Substitutions in a nanobody directed at a DUF4287 domain-containing protein

The target was a DUF4287 domain-containing protein from Alphaproteobacteria.

Target sequence: MPLDLNYLPGIEKKTGKTTKDFVALAVAKGLGDPTIKPGVRIAWLKQDFGLGHGHAMFMAHAIRDALLEGN

Starting nanobody (the binder), numbered sequentially: QVQLVESGGGLVQAEGSLRLSCLVSGDLFHVFSMGWYRQAPGKQREFVARINILGKIDYADSVRGRFTISKDNSKKTLYLQMGSLQPEDTAVYYCRLNLLITYWGQGTQVTVSS

The two are predicted to dock like this:
Amino acid sequence: MPLDLNYLPGIEKKTGKTTKDFVALAVAKGLGDPTIKPGVRIAWLKQDFGLGHGHAMFMAHAIRDALLEGN
Amino acid sequence: QVQLVESGGGLVQAEGSLRLSCLVSGDLFHVFSMGWYRQAPGKQREFVARINILGKIDYADSVRGRFTISKDNSKKTLYLQMGSLQPEDTAVYYCRLNLLITYWGQGTQVTVSS
């Protein structure tokens, strides 16, 4: 899994959204439980925001990391 | 690459105040969970305060009401305002940033004399 924080500027430029924004959107979509498998958030990110697979994988893990820290 | 530089430590009398700063290099300051930890001689590093990525602030019980964590995005700086300092607050204080990867600063010594 890529842990390259340099994906963040590209995701923000493409979507206008930060990890914080995606966490809020994930919660609103019913994807806020940190035990949800990463494939669920990956598919959602690709489908609803047009992220490529690498960006979607990175952001799905960043969302889960943030949800675990916030709980 | 992210680099963290702490400053503001020093020697202070009990009941005194200090403000620690952590300057963060690069363009990614806004993406991290940010916090302060401390380590006294012979003890394990312990949590002090955190602003998580969602903006929630948490404090260790031993510092609640005496310390205030804050940040300034324009200066790319995390702060810890420490008041009512006691000798047991003596430690090296470390800045910590986290998003999937954890970054630590070099630490700054705080010594509180009685």

All structures and binding outcomes were computational predictions, and none was measured.

Step 1 combined V31P in CDR1, where valine lay against target L8, with N52R in CDR2, where asparagine grazed target E69 and G70. By the model, the variant was less likely to bind than the starting design. It could not be placed reliably on the target. Proline may have constrained the loop, but the two effects were not separable.

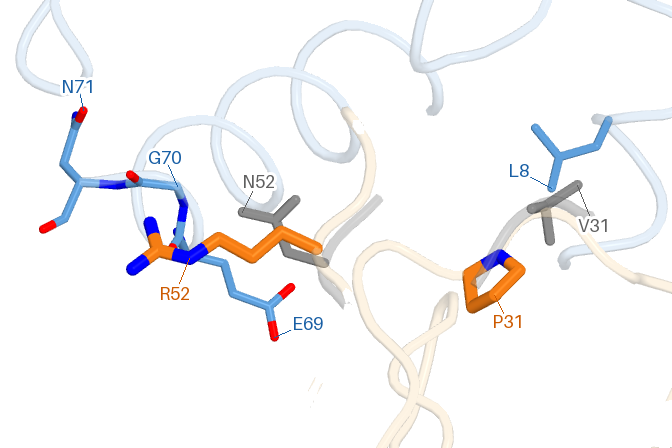
N52R and V31P overlaid on the earlier pose near target L8, E69 and G70, with old side chains gray, new ones orange and target residues blue. Throughout, dashed lines are the polar contacts of just the one model drawn; the description keeps to bonds found in a majority of the models.

Step 2 paired L54I in CDR2 with R96L in CDR3. L54 had rested on target V23, and R96 had formed a salt bridge with target E69. Predicted binding became much less likely, and the pose was uncertain. Losing the charge pair was a plausible cause.

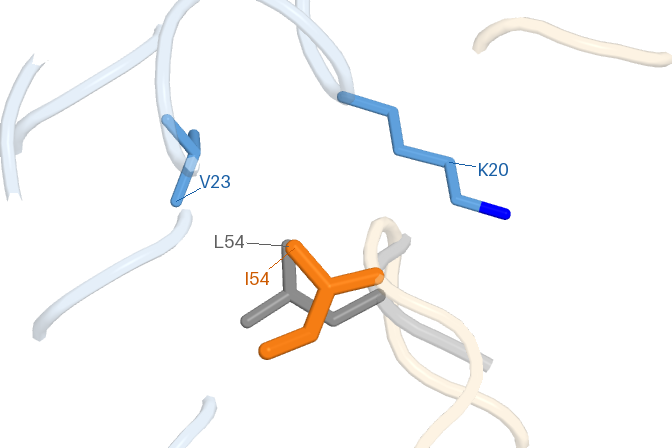
L54I beside target K20 and V23.

Step 3 introduced L28W in CDR1 and L99N in CDR3, replacing leucines that touched target P9 and target L5 and A62, respectively. The model rated this variant far less likely to bind and gave no dependable pose. Either the bulky tryptophan or a polar amide among nonpolar neighbors could have been responsible.

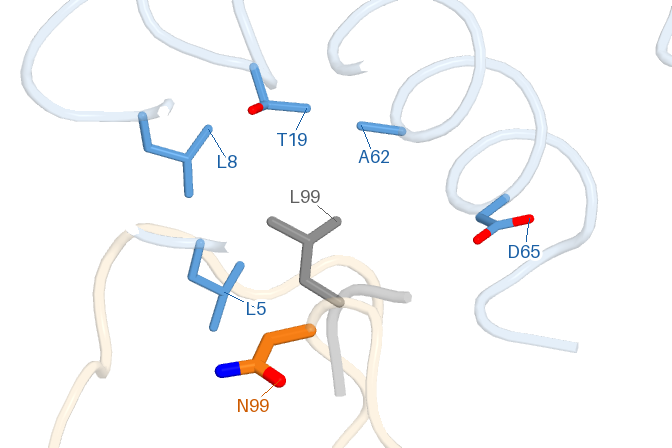
L99N near target L5, L8 and A62.

Step 4 made the single CDR3 substitution N98R, at an asparagine hydrogen-bonded to target D65. The variant was more likely to bind, by the model, and became the running best. R98 formed a salt bridge with target D65 and lay against E69, although binder I53 lost contact with target A66. A long, positive side chain probably suited this acidic stretch of helix.

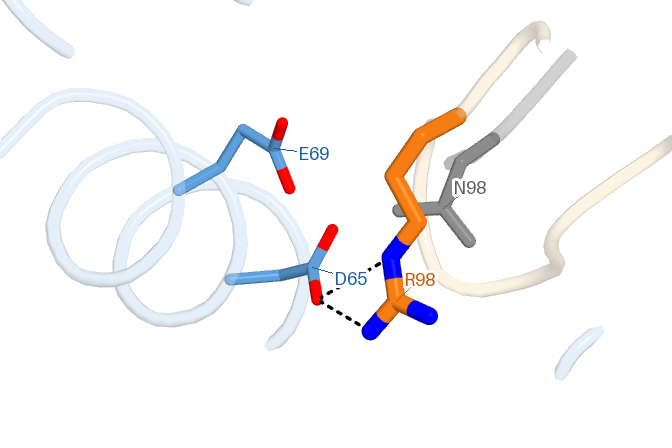
N98R with target D65 and E69.

Step 5 added L28W and L54Q to the N98R design. L28 had only brushed target L5 and P9, while L54 contacted target K20 and V23. Binding was predicted to be much less likely, with no reliable pose. L28W had now appeared in two unfavorable pairs, but glutamine also weakened the nonpolar character of position 54.

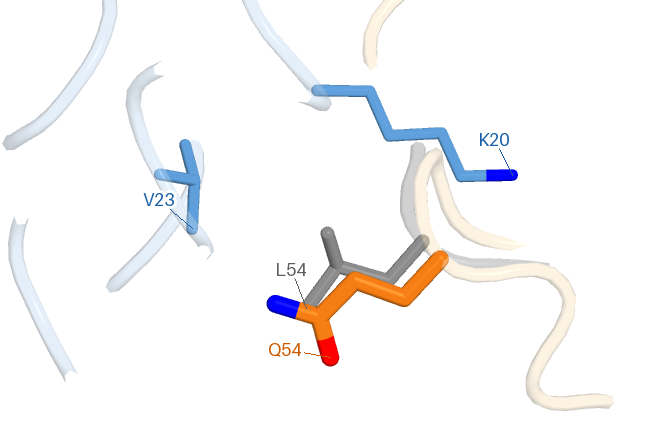
L54Q overlaid on the earlier pose beside target K20 and V23.

Step 6 tested L54V with R96W, altering the leucine on target K20 and V23 and the arginine paired with target E69. By the model, this design was less likely to bind than the running best. V54 reached only target V23 and W96 scarcely met E69, though binder L99 gained contact with target L8. The shorter reach and the missing salt bridge may both have mattered.

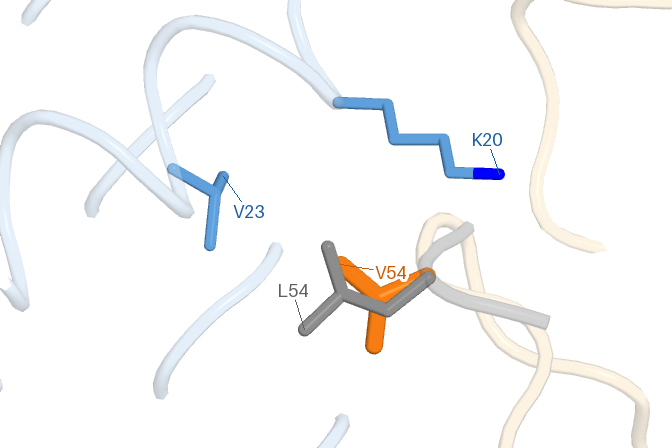
L54V beside target K20 and V23.

Step 7 combined I53R, at a CDR2 contact with target T19 and K20, and Y103W, at a CDR3 residue that skimmed target L5. The modelled likelihood of binding fell sharply, and the placement was unreliable. Repulsion between the new arginine and target K20 was one possible explanation.

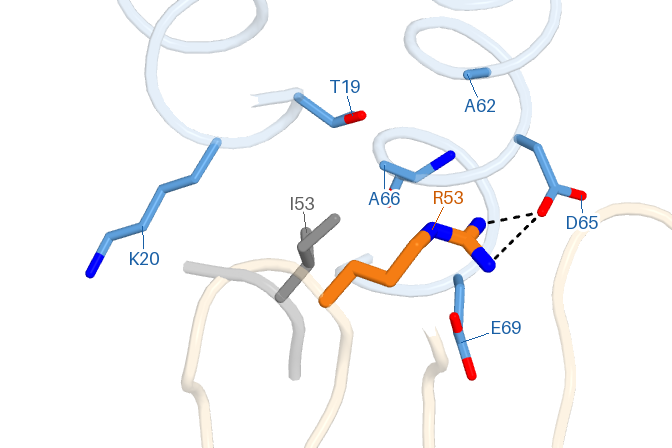
I53R near target T19, K20 and A66.

Step 8 made N52W and D58K in CDR2. N52 had contacted target G70, and D58 had no consistent partner. The model judged the variant more likely to bind, and both substitutions were carried forward. W52 spread over target V23, L67, E69 and G70 and hydrogen-bonded to the A66 backbone, whereas K58 only grazed target N71. Binder F32 moved from target L5 to A62, D65 and A66, while binder V31 and L54 lost target L8 and K20, respectively. The broad indole ring appeared to suit the end of this helix, although its effect was not isolated here.

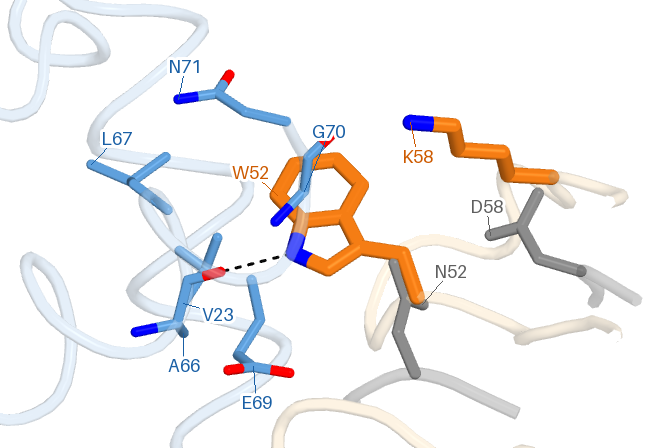
N52W and D58K with target V23, A66, L67, E69, G70 and N71.

Step 9 introduced F29D in CDR1 and L100Y in CDR3. F29 had made no lasting contact, and L100 had rested on target F58. Binding was again more likely, by the model, and this variant became the running best. D29 lay against target T18 and K20, with a backbone-to-backbone hydrogen bond to K20, and Y100 contacted target L5. Binder H30 gained contact with target L8 and a hydrogen bond to E12, although binder D27 came near the like-charged E12. An acidic residue beside target K20 may have helped seat CDR1, but neither substitution could be credited alone.

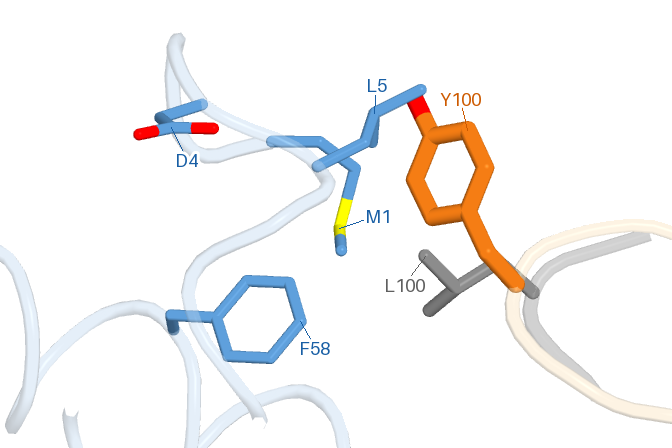
L100Y near target L5 and F58.

Step 10 paired D29S with R98G. D29 had engaged target T18 and K20, and R98 by then formed its salt bridge with target E69. The variant was predicted to be far less likely to bind and had no trustworthy pose. Two favorable charges were probably lost at once, and glycine may have loosened CDR3.

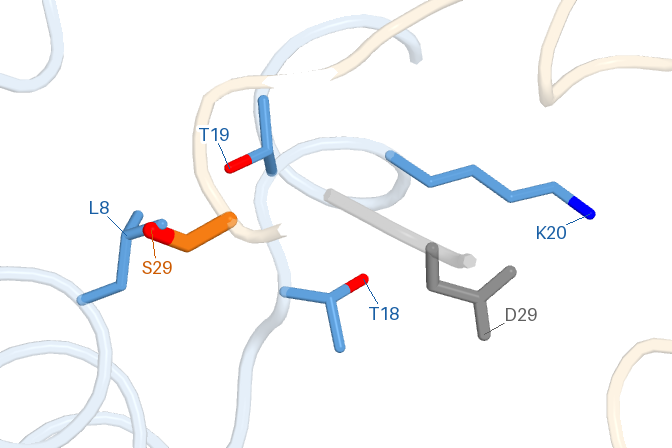
D29S overlaid on the earlier pose near target T18, T19 and K20.

Step 11 tested L99S and Y100F, where L99 no longer had a regular partner and Y100 touched target L5. The model made binding much less likely. The pose shifted, neither new residue held a contact, and binder D29 lost target T18 and its backbone bond to K20. L99 may have supported the loop's shape, but the contacts did not establish a cause.

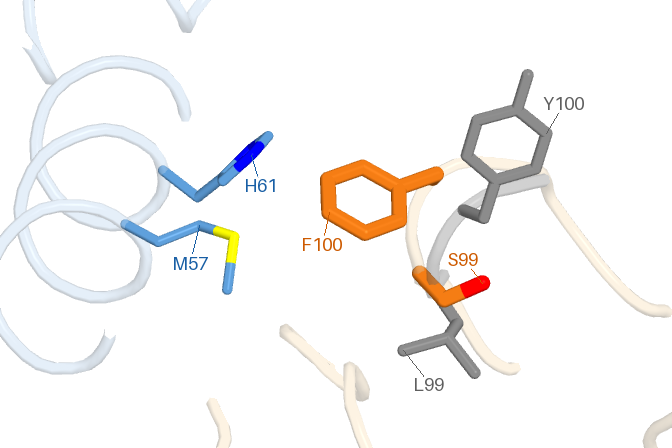
Y100F and L99S near target M57 and H61, with the old binder overlaid on the new pose.

Step 12 made W52G alone, at the tryptophan that covered target L67, E69 and G70 and bonded to the A66 backbone. By the model, binding was far less likely. G52 made no persistent contact, and binder D29 again lost target T18 and its backbone bond, although binder I53 regained target A66. The ring therefore seemed to anchor the wider interface.

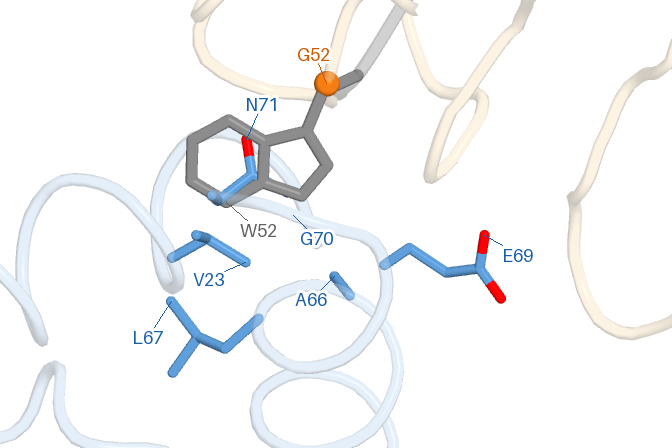
W52G with target A66, L67, E69 and G70.

Step 13 introduced M34S at a CDR1 position with no stable target contact. The variant was about as likely to bind, by the model, and was not kept. S34 also stayed off the target. Among nearby changes, binder D29 exchanged its T18 contact and backbone bond for a salt bridge with target K20, and binder R50 bonded to the target G70 backbone. These gains and losses may have offset each other.

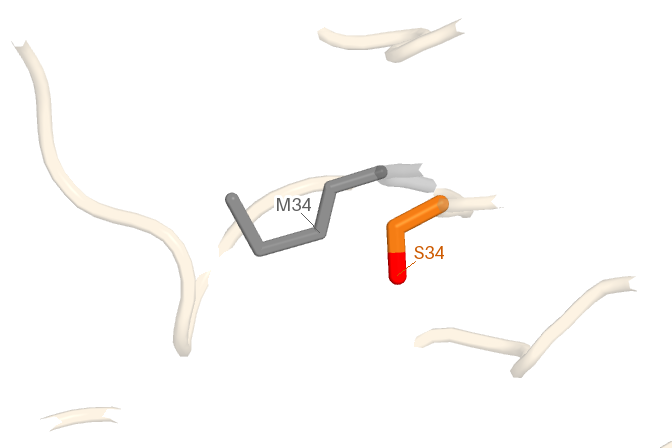
M34S, with no target residue close enough to be drawn.

Step 14 tested Y100H at the contact with target L5. The predicted likelihood of binding was essentially unchanged, and tyrosine was retained. H100 also rested on target L5, suggesting that a smaller polar ring could do the same job.

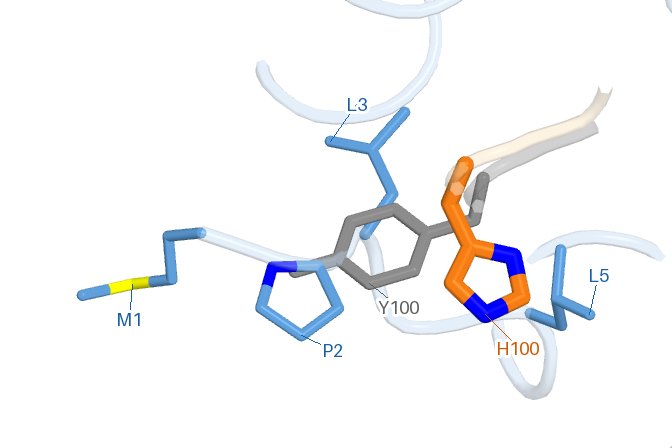
Y100H near target M1, P2, L3 and L5.

Step 15 combined H30W and F32V in CDR1. H30 had touched target L8, T18 and T19 and hydrogen-bonded to E12 and T19, while F32 spanned target T19, A62, D65, A66 and E69. The model found this variant much less likely to bind. W30 kept target L8, T18 and the E12 bond and added P9, but lost T19. V32 retained only target A66 and E69, and binder R98 lost its salt bridge. Scattered gains elsewhere apparently did not compensate for the poorer fit around target T19.

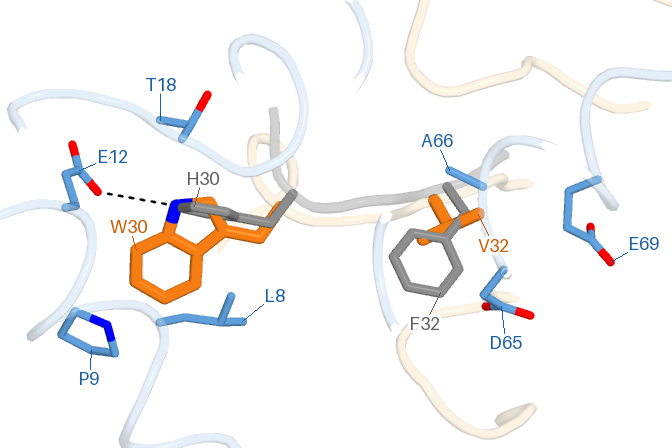
H30W and F32V with target L8, E12, T18, A66 and E69.

Step 16 paired S33A, at a CDR1 serine hydrogen-bonded to target E69, with Y100D, at the contact with target L5. Binding became far less likely, by the model, and no pose was convincing. Alanine could not form the side-chain hydrogen bond, and aspartate was probably a poor partner for leucine.

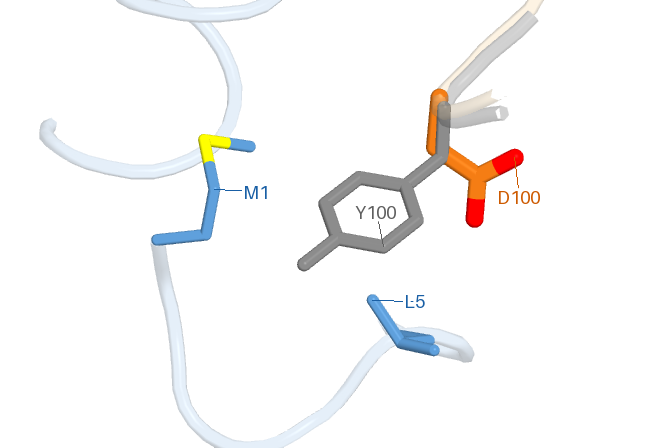
Y100D overlaid on the earlier pose near target M1 and L5.

Step 17 made W52N, restoring the original residue at the contact with target A66, L67, E69 and G70. This variant was predicted to be much less likely to bind. N52 only brushed target E69, binder F32 lost target T19, and binder K56 lost its bond to the target G70 backbone. As with glycine, the side chain was probably too small to cover the site.

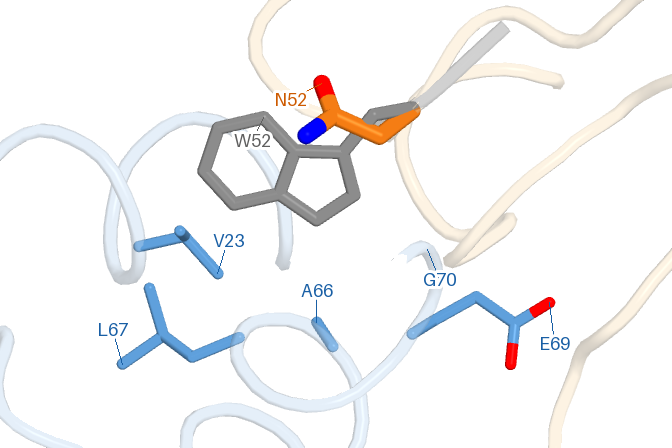
W52N with target A66, L67, E69 and G70.

Step 18 tested S33G, at the serine that touched and hydrogen-bonded to target E69. The model rated it about equally likely to bind, and serine was kept. G33 made only marginal contact with E69, and the bonds from binder H30 to target E12 and binder R98 to E69 were lost, while binder W52 gained packing on target A66. The contacts did not explain this tolerance, but the hydroxyl appeared dispensable, making Y100D the likelier liability in step 16.

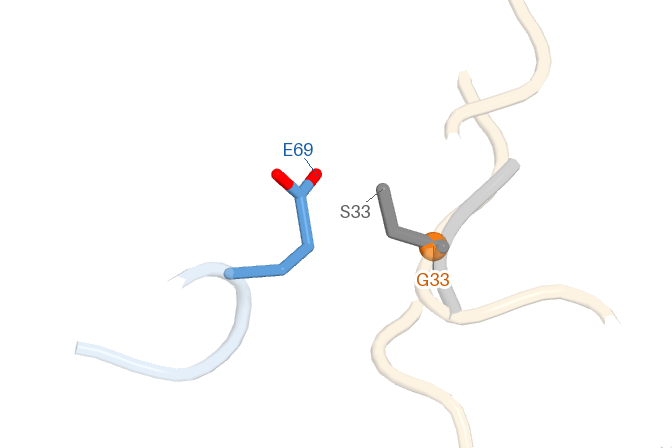
S33G beside target E69.

The best design overall came from step 9 and carried F29D, N52W, D58K, N98R and L100Y. By the model, it was far more likely to bind than the starting nanobody, and its interface was predicted with confidence.

Final sequence: QVQLVESGGGLVQAEGSLRLSCLVSGDLDHVFSMGWYRQAPGKQREFVARIWILGKIKYADSVRGRFTISKDNSKKTLYLQMGSLQPEDTAVYYCRLRLYITYWGQGTQVTVSS

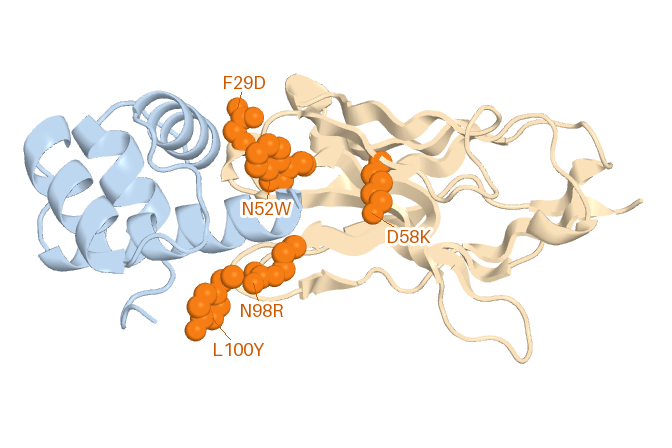
The final complex, with the target pale blue, the binder pale orange and side chains that differ from the start as orange spheres.

The predictions favored a binder that gripped the helix ending near target E69 and the adjoining T18 to A24 segment. Single substitutions gave the clearest support to tryptophan at binder position 52, covering target L67 to G70, and to arginine at 98, facing acidic D65 and E69. Paired substitutions suggested, less firmly, keeping R96 for target E69, D29 beside target K20, H30 for hydrogen bonds to target E12 and T19, a large ring at 32, and nonpolar I53 and L54 near target V23. Position 100 accepted tyrosine or histidine against target L5, and glycine at 33 and serine at 34 were tolerated.

The predictions most clearly disfavored a small residue at binder position 52. Removing either arginine, or placing tryptophan at 28, arginine at 53, a polar residue at 99 or aspartate at 100, was also associated with less likely binding in the model, though each was tested only alongside another substitution.